# Refining a nanobody against a PspA/IM30 family protein

The starting design was a 119-residue nanobody modelled against a helical surface of its target, a bacterial PspA/IM30 family protein.

Target sequence: MSDLDKMRKKVRKLQLRAAIAKMALQDLVEGLPGKWADIQEVAEKTQAVNAELDVAKRELASMKNLG

Starting nanobody: QLQLVESGGGLVQAGGSLRLSCTASGRANIMGWFRQGPGKEREFVALINVSGGSTYYADSVKGRFTISRDNAKNTLYLQMNSLKSEDTAVYYCAAIELRYISLEYTPYWGKGTRVTVSS

A model of the two together, with the target as the first chain:
């Protein structure tokens, strides 16, 4: 598997994780006030996964430009 | 143990449509479809939350595929339109067990249903 293919796979995995995090945040909002104490933790983890995705997308774009 | 049974796969010509169904033995909050094409790894297709109000699609299928669910029947659907040869794959129904706080998830898979798109 090429380094480019490995990075594409990483981006796809992060995209899925980010989508699941978004759904978790939406479910939390829909279920308020029941899970109000969880808001900050879920939001922080959602931010973290999207930051990882952004870095990975930038790295993938850089690799394609060098090729 | 949650049981997932897919149906609706078959042979269809490019440009055609097909509707997949998945019957679950119980309720899962997040459900979705994944697929595995010949010689490829399993890839994400679509997700839907428990209410059906939130959906997410892979870029390759946006605008062509629609995920939906009927919670009264514990059934998940994938309407596939404008099918292309690259959509040829085994399609897997998935139920996602999510650990809400950690956002860790564990997918549970069905056996899959084969879709072949011919030119």
């Amino acid at each position: 598997m090429s380094d480019l293919d490995k990075m594409r796979k990483k981006v796809r995995k992060l995209q899925l994780r980010a989508a699941i995090a978004k759904m978790a945040l939406q479910d939390l909002v829909e279920g308020l006030p029941g899970k109000w104490a969880d808001i900050q933790e879920v939001a922080e983890k959602t931010q973290a996964v999207n930051a990882e995705l952004d870095v990975a997308k930038r790295e993938l774009a850089s690799m394609k430009n060098l090729g | 143990q949650l049981q997932l049974v897919e149906s609706g796969g078959g042979l269809v010509q490019a440009g055609g449509s097909l509707r997949l169904s998945c019957t679950a033995s119980g309720r899962a909050n997040i459900m979705g479809w994944f697929r595995q094409g010949p010689g490829k790894e399993r890839e994400f297709v679509a997700l839907i939350n428990v209410s059906g109000g939130s959906t997410y699609y892979a870029d390759s299928v946006k605008g062509r595929f629609t995920i939906s669910r009927d919670n009264a029947k514990n059934t998940l659907y994938l309407q596939m339109n404008s099918l292309k040869s690259e959509d040829t794959a085994v399609y897997y129904c998935a139920a996602i067990e999510l650990r809400y706080i950690s956002l860790e998830y564990t997918p549970y898979w069905g056996k899959g249903t084969r879709v072949t798109v011919s030119s």

Every structure and change in binding described here was computed, not measured. Numbering runs sequentially along each chain rather than following an antibody scheme.

Binder F34, F44, L47 and Y105 gathered around target L16, while binder I30, L47 and N49 lay against target M23. Binder Y56 covered target A19, and the loop carrying L98, Y100, I101 and L103 reached from target I20 and A24 across to V42 and K45. Binder N49 and S54 hydrogen-bonded to target D27 and Q26, respectively, and binder E41 formed a salt bridge with target K9.

Each round applied two substitutions to the current lead, the best binder so far.

## Round 1: I30L and L47M

The prediction placed I30L with L47M level with the starting design, which remained the lead. Both positions kept target M23 and added I20, and the flexible methionine also reached A19 while retaining L16. Wider hydrophobic contact brought no evident benefit.

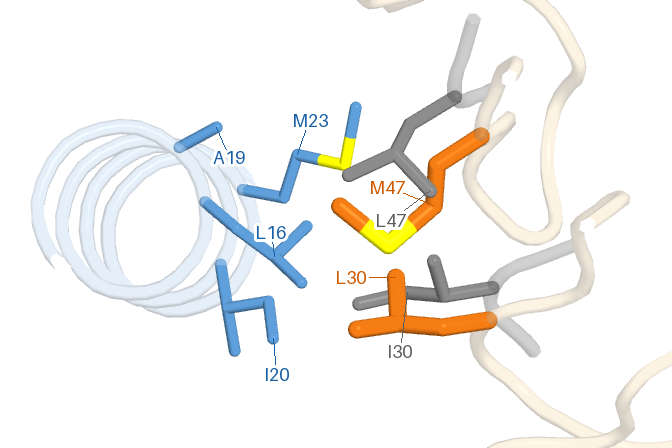
L47M and I30L beside target L16, A19, I20 and M23, with old side chains gray, new ones orange and target residues blue. Throughout, dashed lines are the polar contacts of just the one model drawn; some don't hold up in repeat predictions, and the text doesn't count them.

## Round 2: S51H and Y56T

S51H with Y56T was predicted to be neutral for binding and was not kept. Histidine lost serine's marginal contact with target E30. Threonine preserved tyrosine's packing against target A19 and added M23, suggesting that a ring was dispensable there.

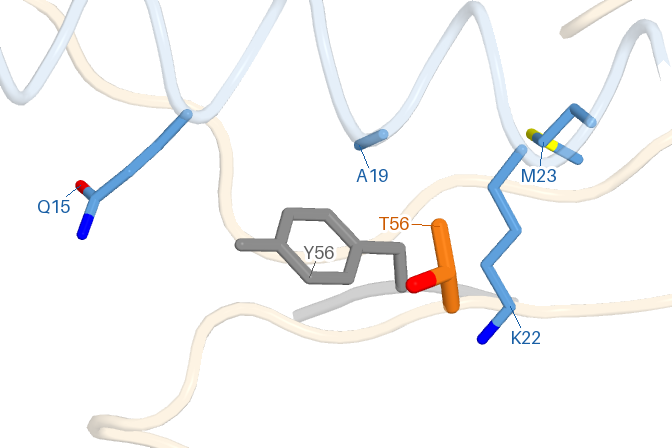
Y56T beside target Q15, A19, K22 and M23.

## Round 3: S51G and L103I

Following S51G and L103I, modelled binding was essentially unaltered, so the lead stood. Glycine no longer brushed target E30, and isoleucine kept target K45 but lost A21. Binder N29 gained a hydrogen bond to target D27 as binder N49 lost its own, possibly an even trade.

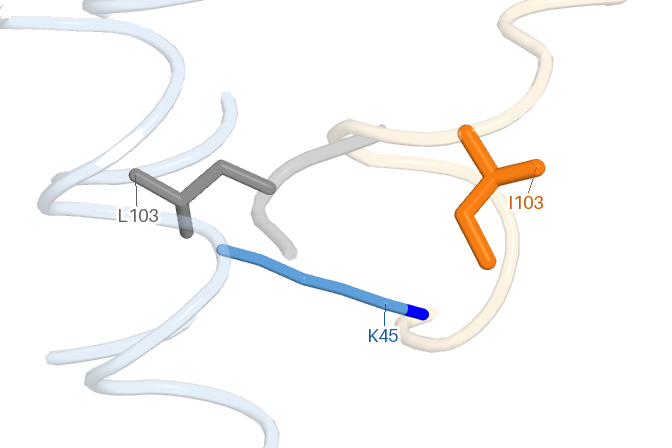
L103I near target K45, with the old binder laid onto the new pose.

## Round 4: L47Y and Y105W

With L47Y and Y105W, predicted affinity went sharply down, and the pair was discarded. Binder L47 had contacted target L16 and M23, and binder Y105 had covered target L16 and I20. The variant could not be placed reliably, so crowding by the larger side chains was only a possible explanation.

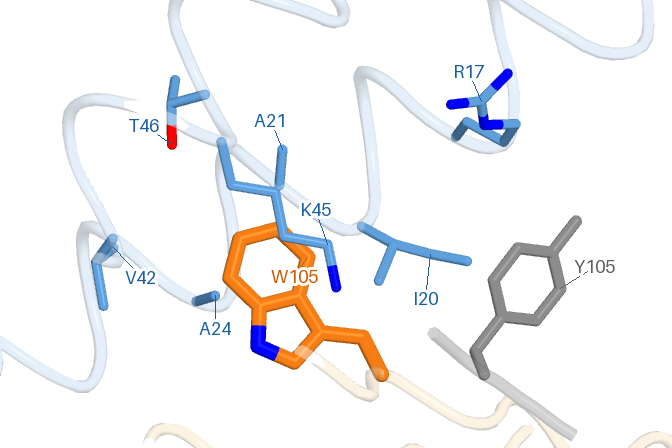
Y105W with target R17, I20, A21, A24 and K45.

## Round 5: L47W and I48F

L47W and I48F were expected to make the nanobody bind worse and were dropped. Large rings replaced the leucine against target L16 and M23 and an isoleucine that only grazed M23. No dependable pose emerged to show which was responsible.

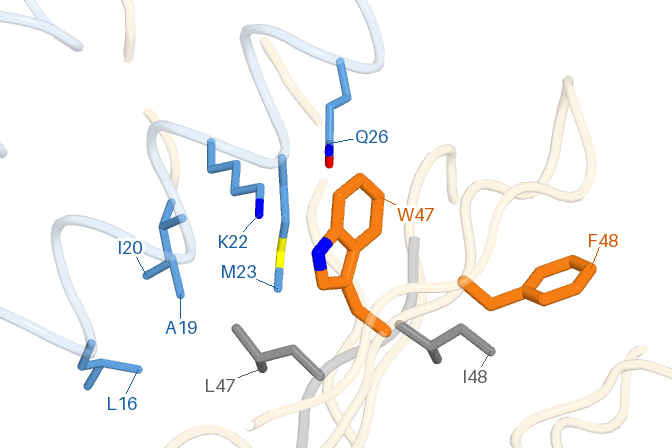
L47W and I48F with target L16, A19, I20 and M23.

## Round 6: N49S and T106E

The calculation put N49S with T106E above the current lead, and both were carried forward. The shorter serine kept asparagine's contact with target M23 but gave up its hydrogen bond to D27. The pose shifted: binder V50 now packed against target D27 and hydrogen-bonded to it through its backbone, while binder I30 reached target A24.

A smaller side chain may have let the neighbouring backbone approach. Binder position 106 had no steady target contact before or after, although an indirect contribution could not be excluded.

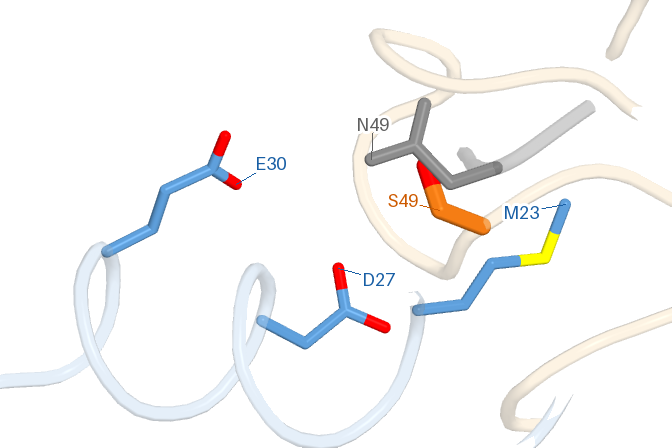
N49S beside target M23, D27 and E30.

## Round 7: S49V and I101W

The computed verdict on S49V with I101W was strongly destabilizing for binding, and neither was kept. In the lead, binder S49 touched target M23, and binder I101 nestled among target I20, A21, K45 and V49. Branched valine or bulky tryptophan may have fitted poorly, but no trustworthy pose was available to confirm this.

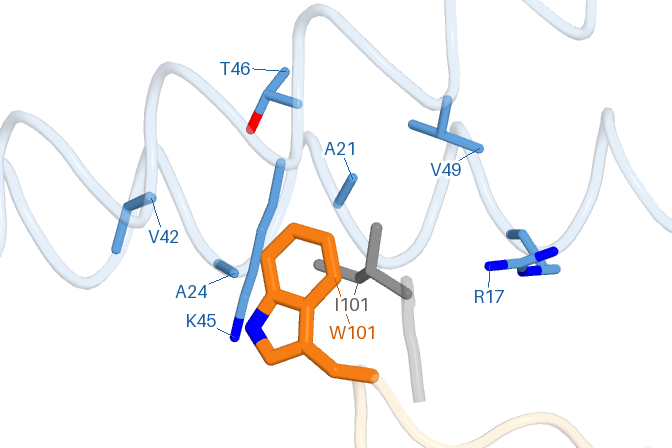
I101W with target A21, A24, V42, K45 and V49.

## Round 8: I101F and L103I

After I101F and L103I, predicted binding was about the same, leaving the lead in place. Of isoleucine's partners at binder position 101, phenylalanine retained only target K45, while position 103 loosened its contact with target R17. The thinner packing did not explain the unchanged outcome.

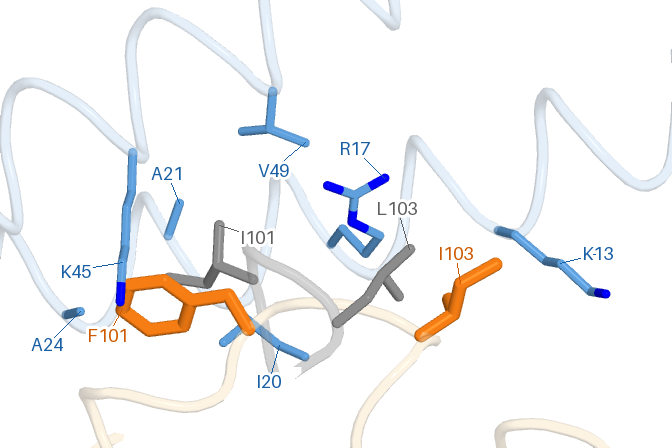
I101F and L103I with target R17, I20, A21, K45 and V49.

## Round 9: S51R and Y56F

Computed affinity stayed flat with S51R and Y56F, which were set aside. Arginine replaced serine's hydrogen bond to target E30 with packing, forming no salt bridge despite the opposite charges. Phenylalanine kept target A19 and exchanged L16 for Q15. In a shifted pose, binder Y100 took over from V50 in hydrogen-bonding to target D27, perhaps offsetting the losses.

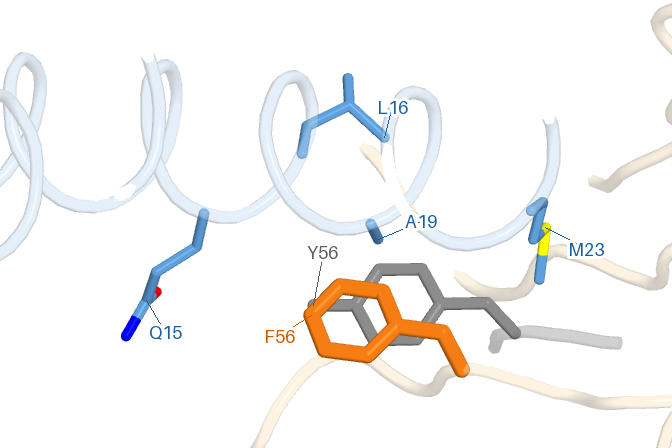
Y56F beside target Q15, L16, A19 and M23.

## Round 10: I96V and S102N

I96V and S102N made the modelled nanobody bind no differently, so the lead was retained. Valine, one carbon smaller than isoleucine, still reached target I20. Binder position 102 merely traded a glancing contact with target K45 for one with R17.

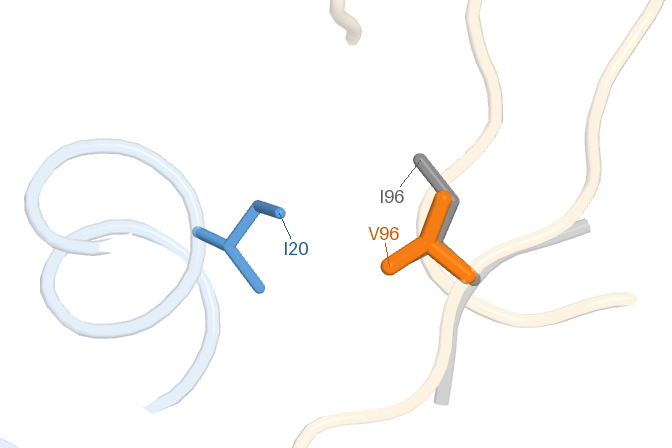
I96V beside target I20.

## Round 11: S54G and I101L

The prediction ranked S54G with I101L below the current lead, and the pair was dropped. Glycine lost serine's hydrogen bond to target Q26 and most of its contact with M23. As the pose moved, leucine gave up isoleucine's packing among target I20, A21, K45 and V49, leaving a backbone hydrogen bond to K45. Either loss could have mattered.

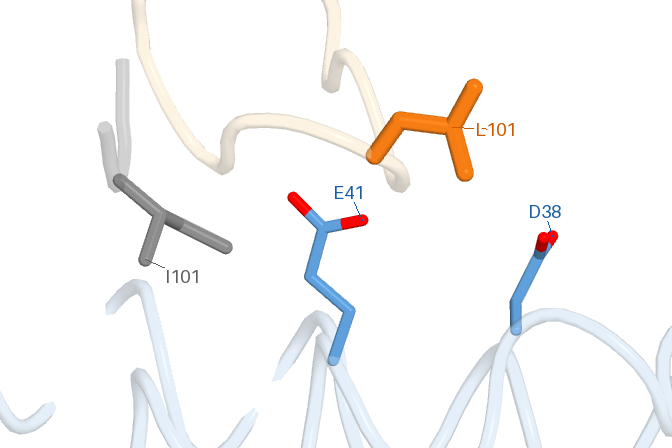
I101L with target D38 and E41, the old binder laid onto the new pose.

## Round 12: S51F and I101L

S51F with I101L was computed to destabilize binding and was rejected. Phenylalanine rested against target D27 but could not replace serine's hydrogen bond to E30. Leucine exchanged isoleucine's packing for contact with target E41 and a backbone hydrogen bond to K45. Binder V50 also lost its hold on target D27.

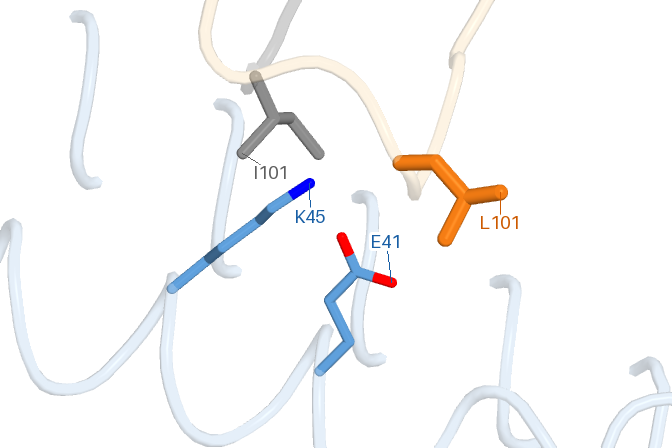
I101L near target E41 and K45, with the old binder superimposed on the new pose.

## Round 13: V50Y and E104K

Following V50Y and E104K, expected binding was effectively unchanged, and so was the lead. Tyrosine lost valine's packing against target D27 but kept the backbone hydrogen bond, which needs no particular side chain. Reversing the charge at binder position 104 removed a salt bridge to target K45, suggesting that this bridge was not essential.

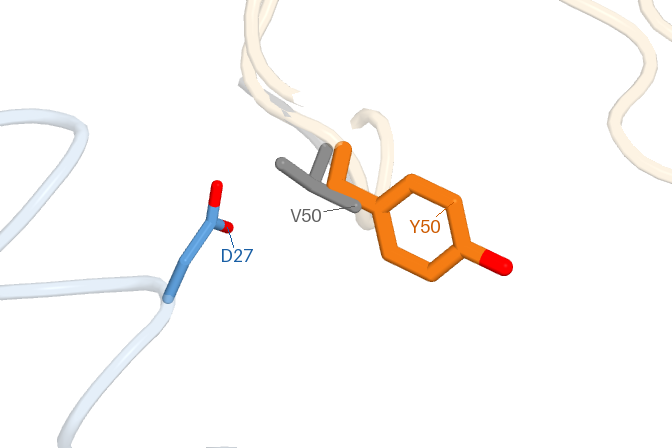
V50Y beside target D27.

## Round 14: S51L and I101L

Predicted affinity fell with S51L and I101L, so neither advanced. Binder L51 touched target E30 without serine's hydrogen bond, and binder L101 again traded packing for a backbone bond to target K45. The pose shifted, separating binder V50 from target D27. Every pair containing I101L had fared worse, pointing to a poor fit for leucine, although it was never tested alone.

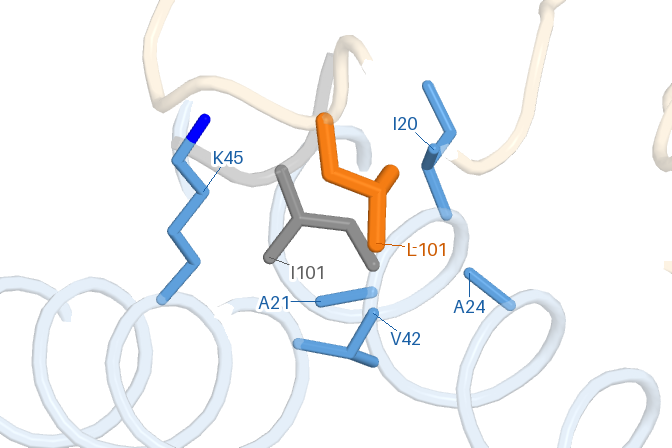
I101L with target I20, A21, A24, V42 and K45, the old binder laid onto the new pose.

## Round 15: I30L and L47F

I30L and L47F were predicted to make the nanobody bind far worse and were discarded. Both positions kept target M23, but position 30 lost target I20 and A24, and position 47 lost target L16. The pose moved, breaking the hydrogen bond from binder S54 to target Q26.

Because I30L had been tolerated beside L47M, albeit in an earlier lead, suspicion fell on phenylalanine. Together with rounds 4 and 5, this suggested that position 47 accommodated flexible chains better than rigid rings.

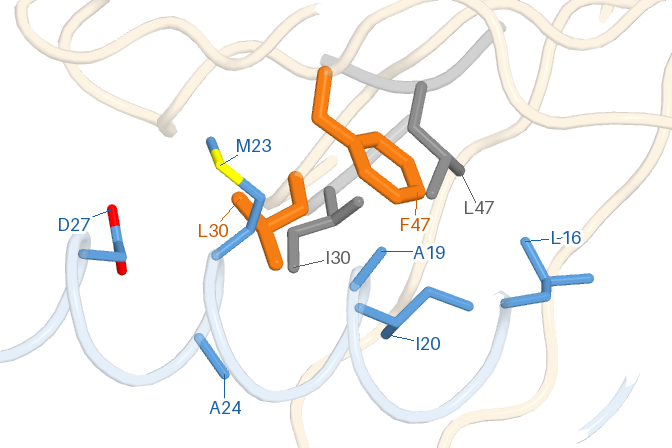
I30L and L47F with target L16, I20, M23 and A24.

## Round 16: Y56A and S102F

Modelling placed Y56A with S102F below the current lead, which was retained. Alanine lost tyrosine's packing against target L16 and A19 and only skimmed M23. Phenylalanine reached target A21, K45 and T46, where serine had hardly met K45. That gain may have been outweighed by the truncated tyrosine and by binder I30 losing target I20 and A24.

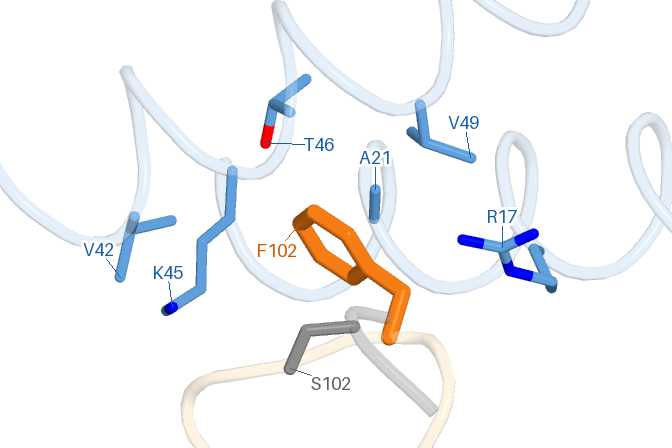
S102F beside target A21, V42, K45 and T46.

## Round 17: G52T and P107I

G52T with P107I was predicted to stabilize binding, and this variant became the current lead. Glycine had made no steady contact, whereas threonine hydrogen-bonded to target D27 and packed against D27 and E30. Its hydroxyl and methyl groups plausibly suited this acidic edge. Isoleucine only brushed target L16, though replacing a proline that made no steady contact could have altered the backbone.

In the shifted pose, binder S49 also bonded to target D27 and binder F44 gained target Q15 and A19, while binder I30 and L47 lost some packing. Neither substitution could be credited alone.

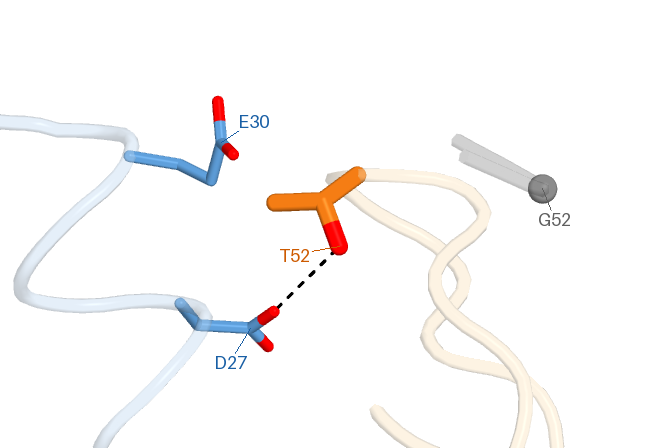
G52T beside target D27 and E30, with the old binder laid onto the new pose.

## Round 18: T52A and L98W

After T52A and L98W, computed binding was greatly reduced, and the pair was rejected. Alanine, lacking a hydroxyl, kept target E30 but lost both the hydrogen bond and the packing at D27. Tryptophan lay against target A24 instead of leucine's partner, I20. The lost polar anchor, the added bulk or both may have been responsible.

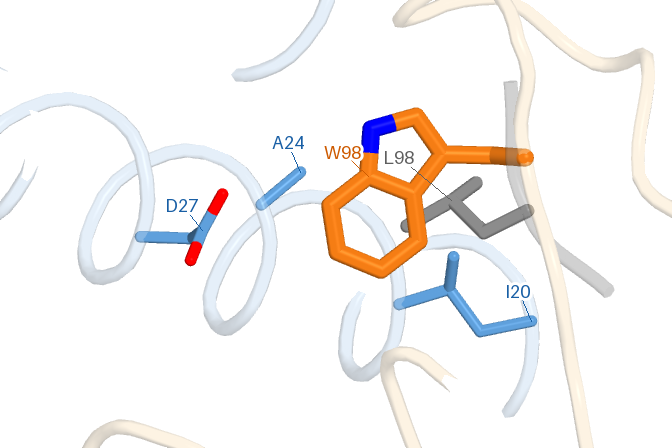
L98W beside target I20, A24 and D27.

## Round 19: Y105W and I107F

With Y105W and I107F, expected affinity went down, so the lead stood. Tyrosine had spanned target L16, R17 and I20, but tryptophan held only I20. Binder position 107 remained peripheral, grazing target I20 instead of L16. Binder T52 also lost its hydrogen bond to target D27 while binder S51 gained one, illustrating how changes can spread across an interface.

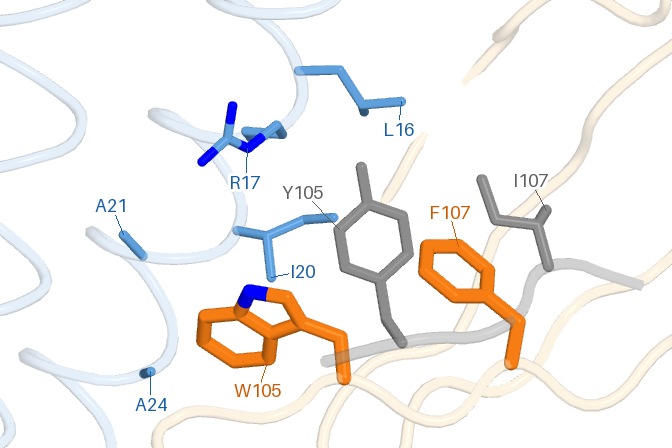
Y105W and I107F with target L16, R17, I20, A21 and A24.

## The resulting design

The best design came from round 17 and carried N49S, G52T, T106E and P107I. It was predicted to bind far better than the starting nanobody, with moderate confidence in the modelled interface.

Final nanobody: QLQLVESGGGLVQAGGSLRLSCTASGRANIMGWFRQGPGKEREFVALISVSTGSTYYADSVKGRFTISRDNAKNTLYLQMNSLKSEDTAVYYCAAIELRYISLEYEIYWGKGTRVTVSS

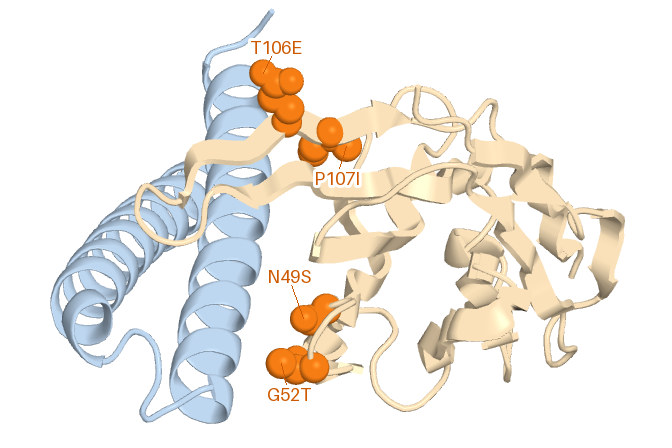
The final complex, with the target pale blue, the binder pale orange and side chains that differ from the start as orange spheres.

## What this target wants from a binder

The predictions favored hydrophobic cover for the target's helical stripe of L16, A19, I20 and M23, supplied by binder I30, F34, F44, L47, Y56, I96, L98 and Y105. At target D27 and E30, they favored small hydrogen-bond donors: binder S49 and T52 joined Y100 in bonding to target D27. Binder E106 and I107 arrived alongside these donors, with their own roles unresolved.

Among the paired substitutions, binder position 47 accepted leucine or methionine, and position 56 accepted tyrosine, phenylalanine or threonine. Position 101, near target K45, accepted isoleucine or phenylalanine.

The predictions argued against aromatic rings at binder position 47, tryptophan at 98, 101 or 105, leucine at 101, and alanine at 52 or 56, although none was tested in isolation. Overall, they favored preserving the hydrophobic fit without extra bulk and placing compact polar side chains along its acidic edge.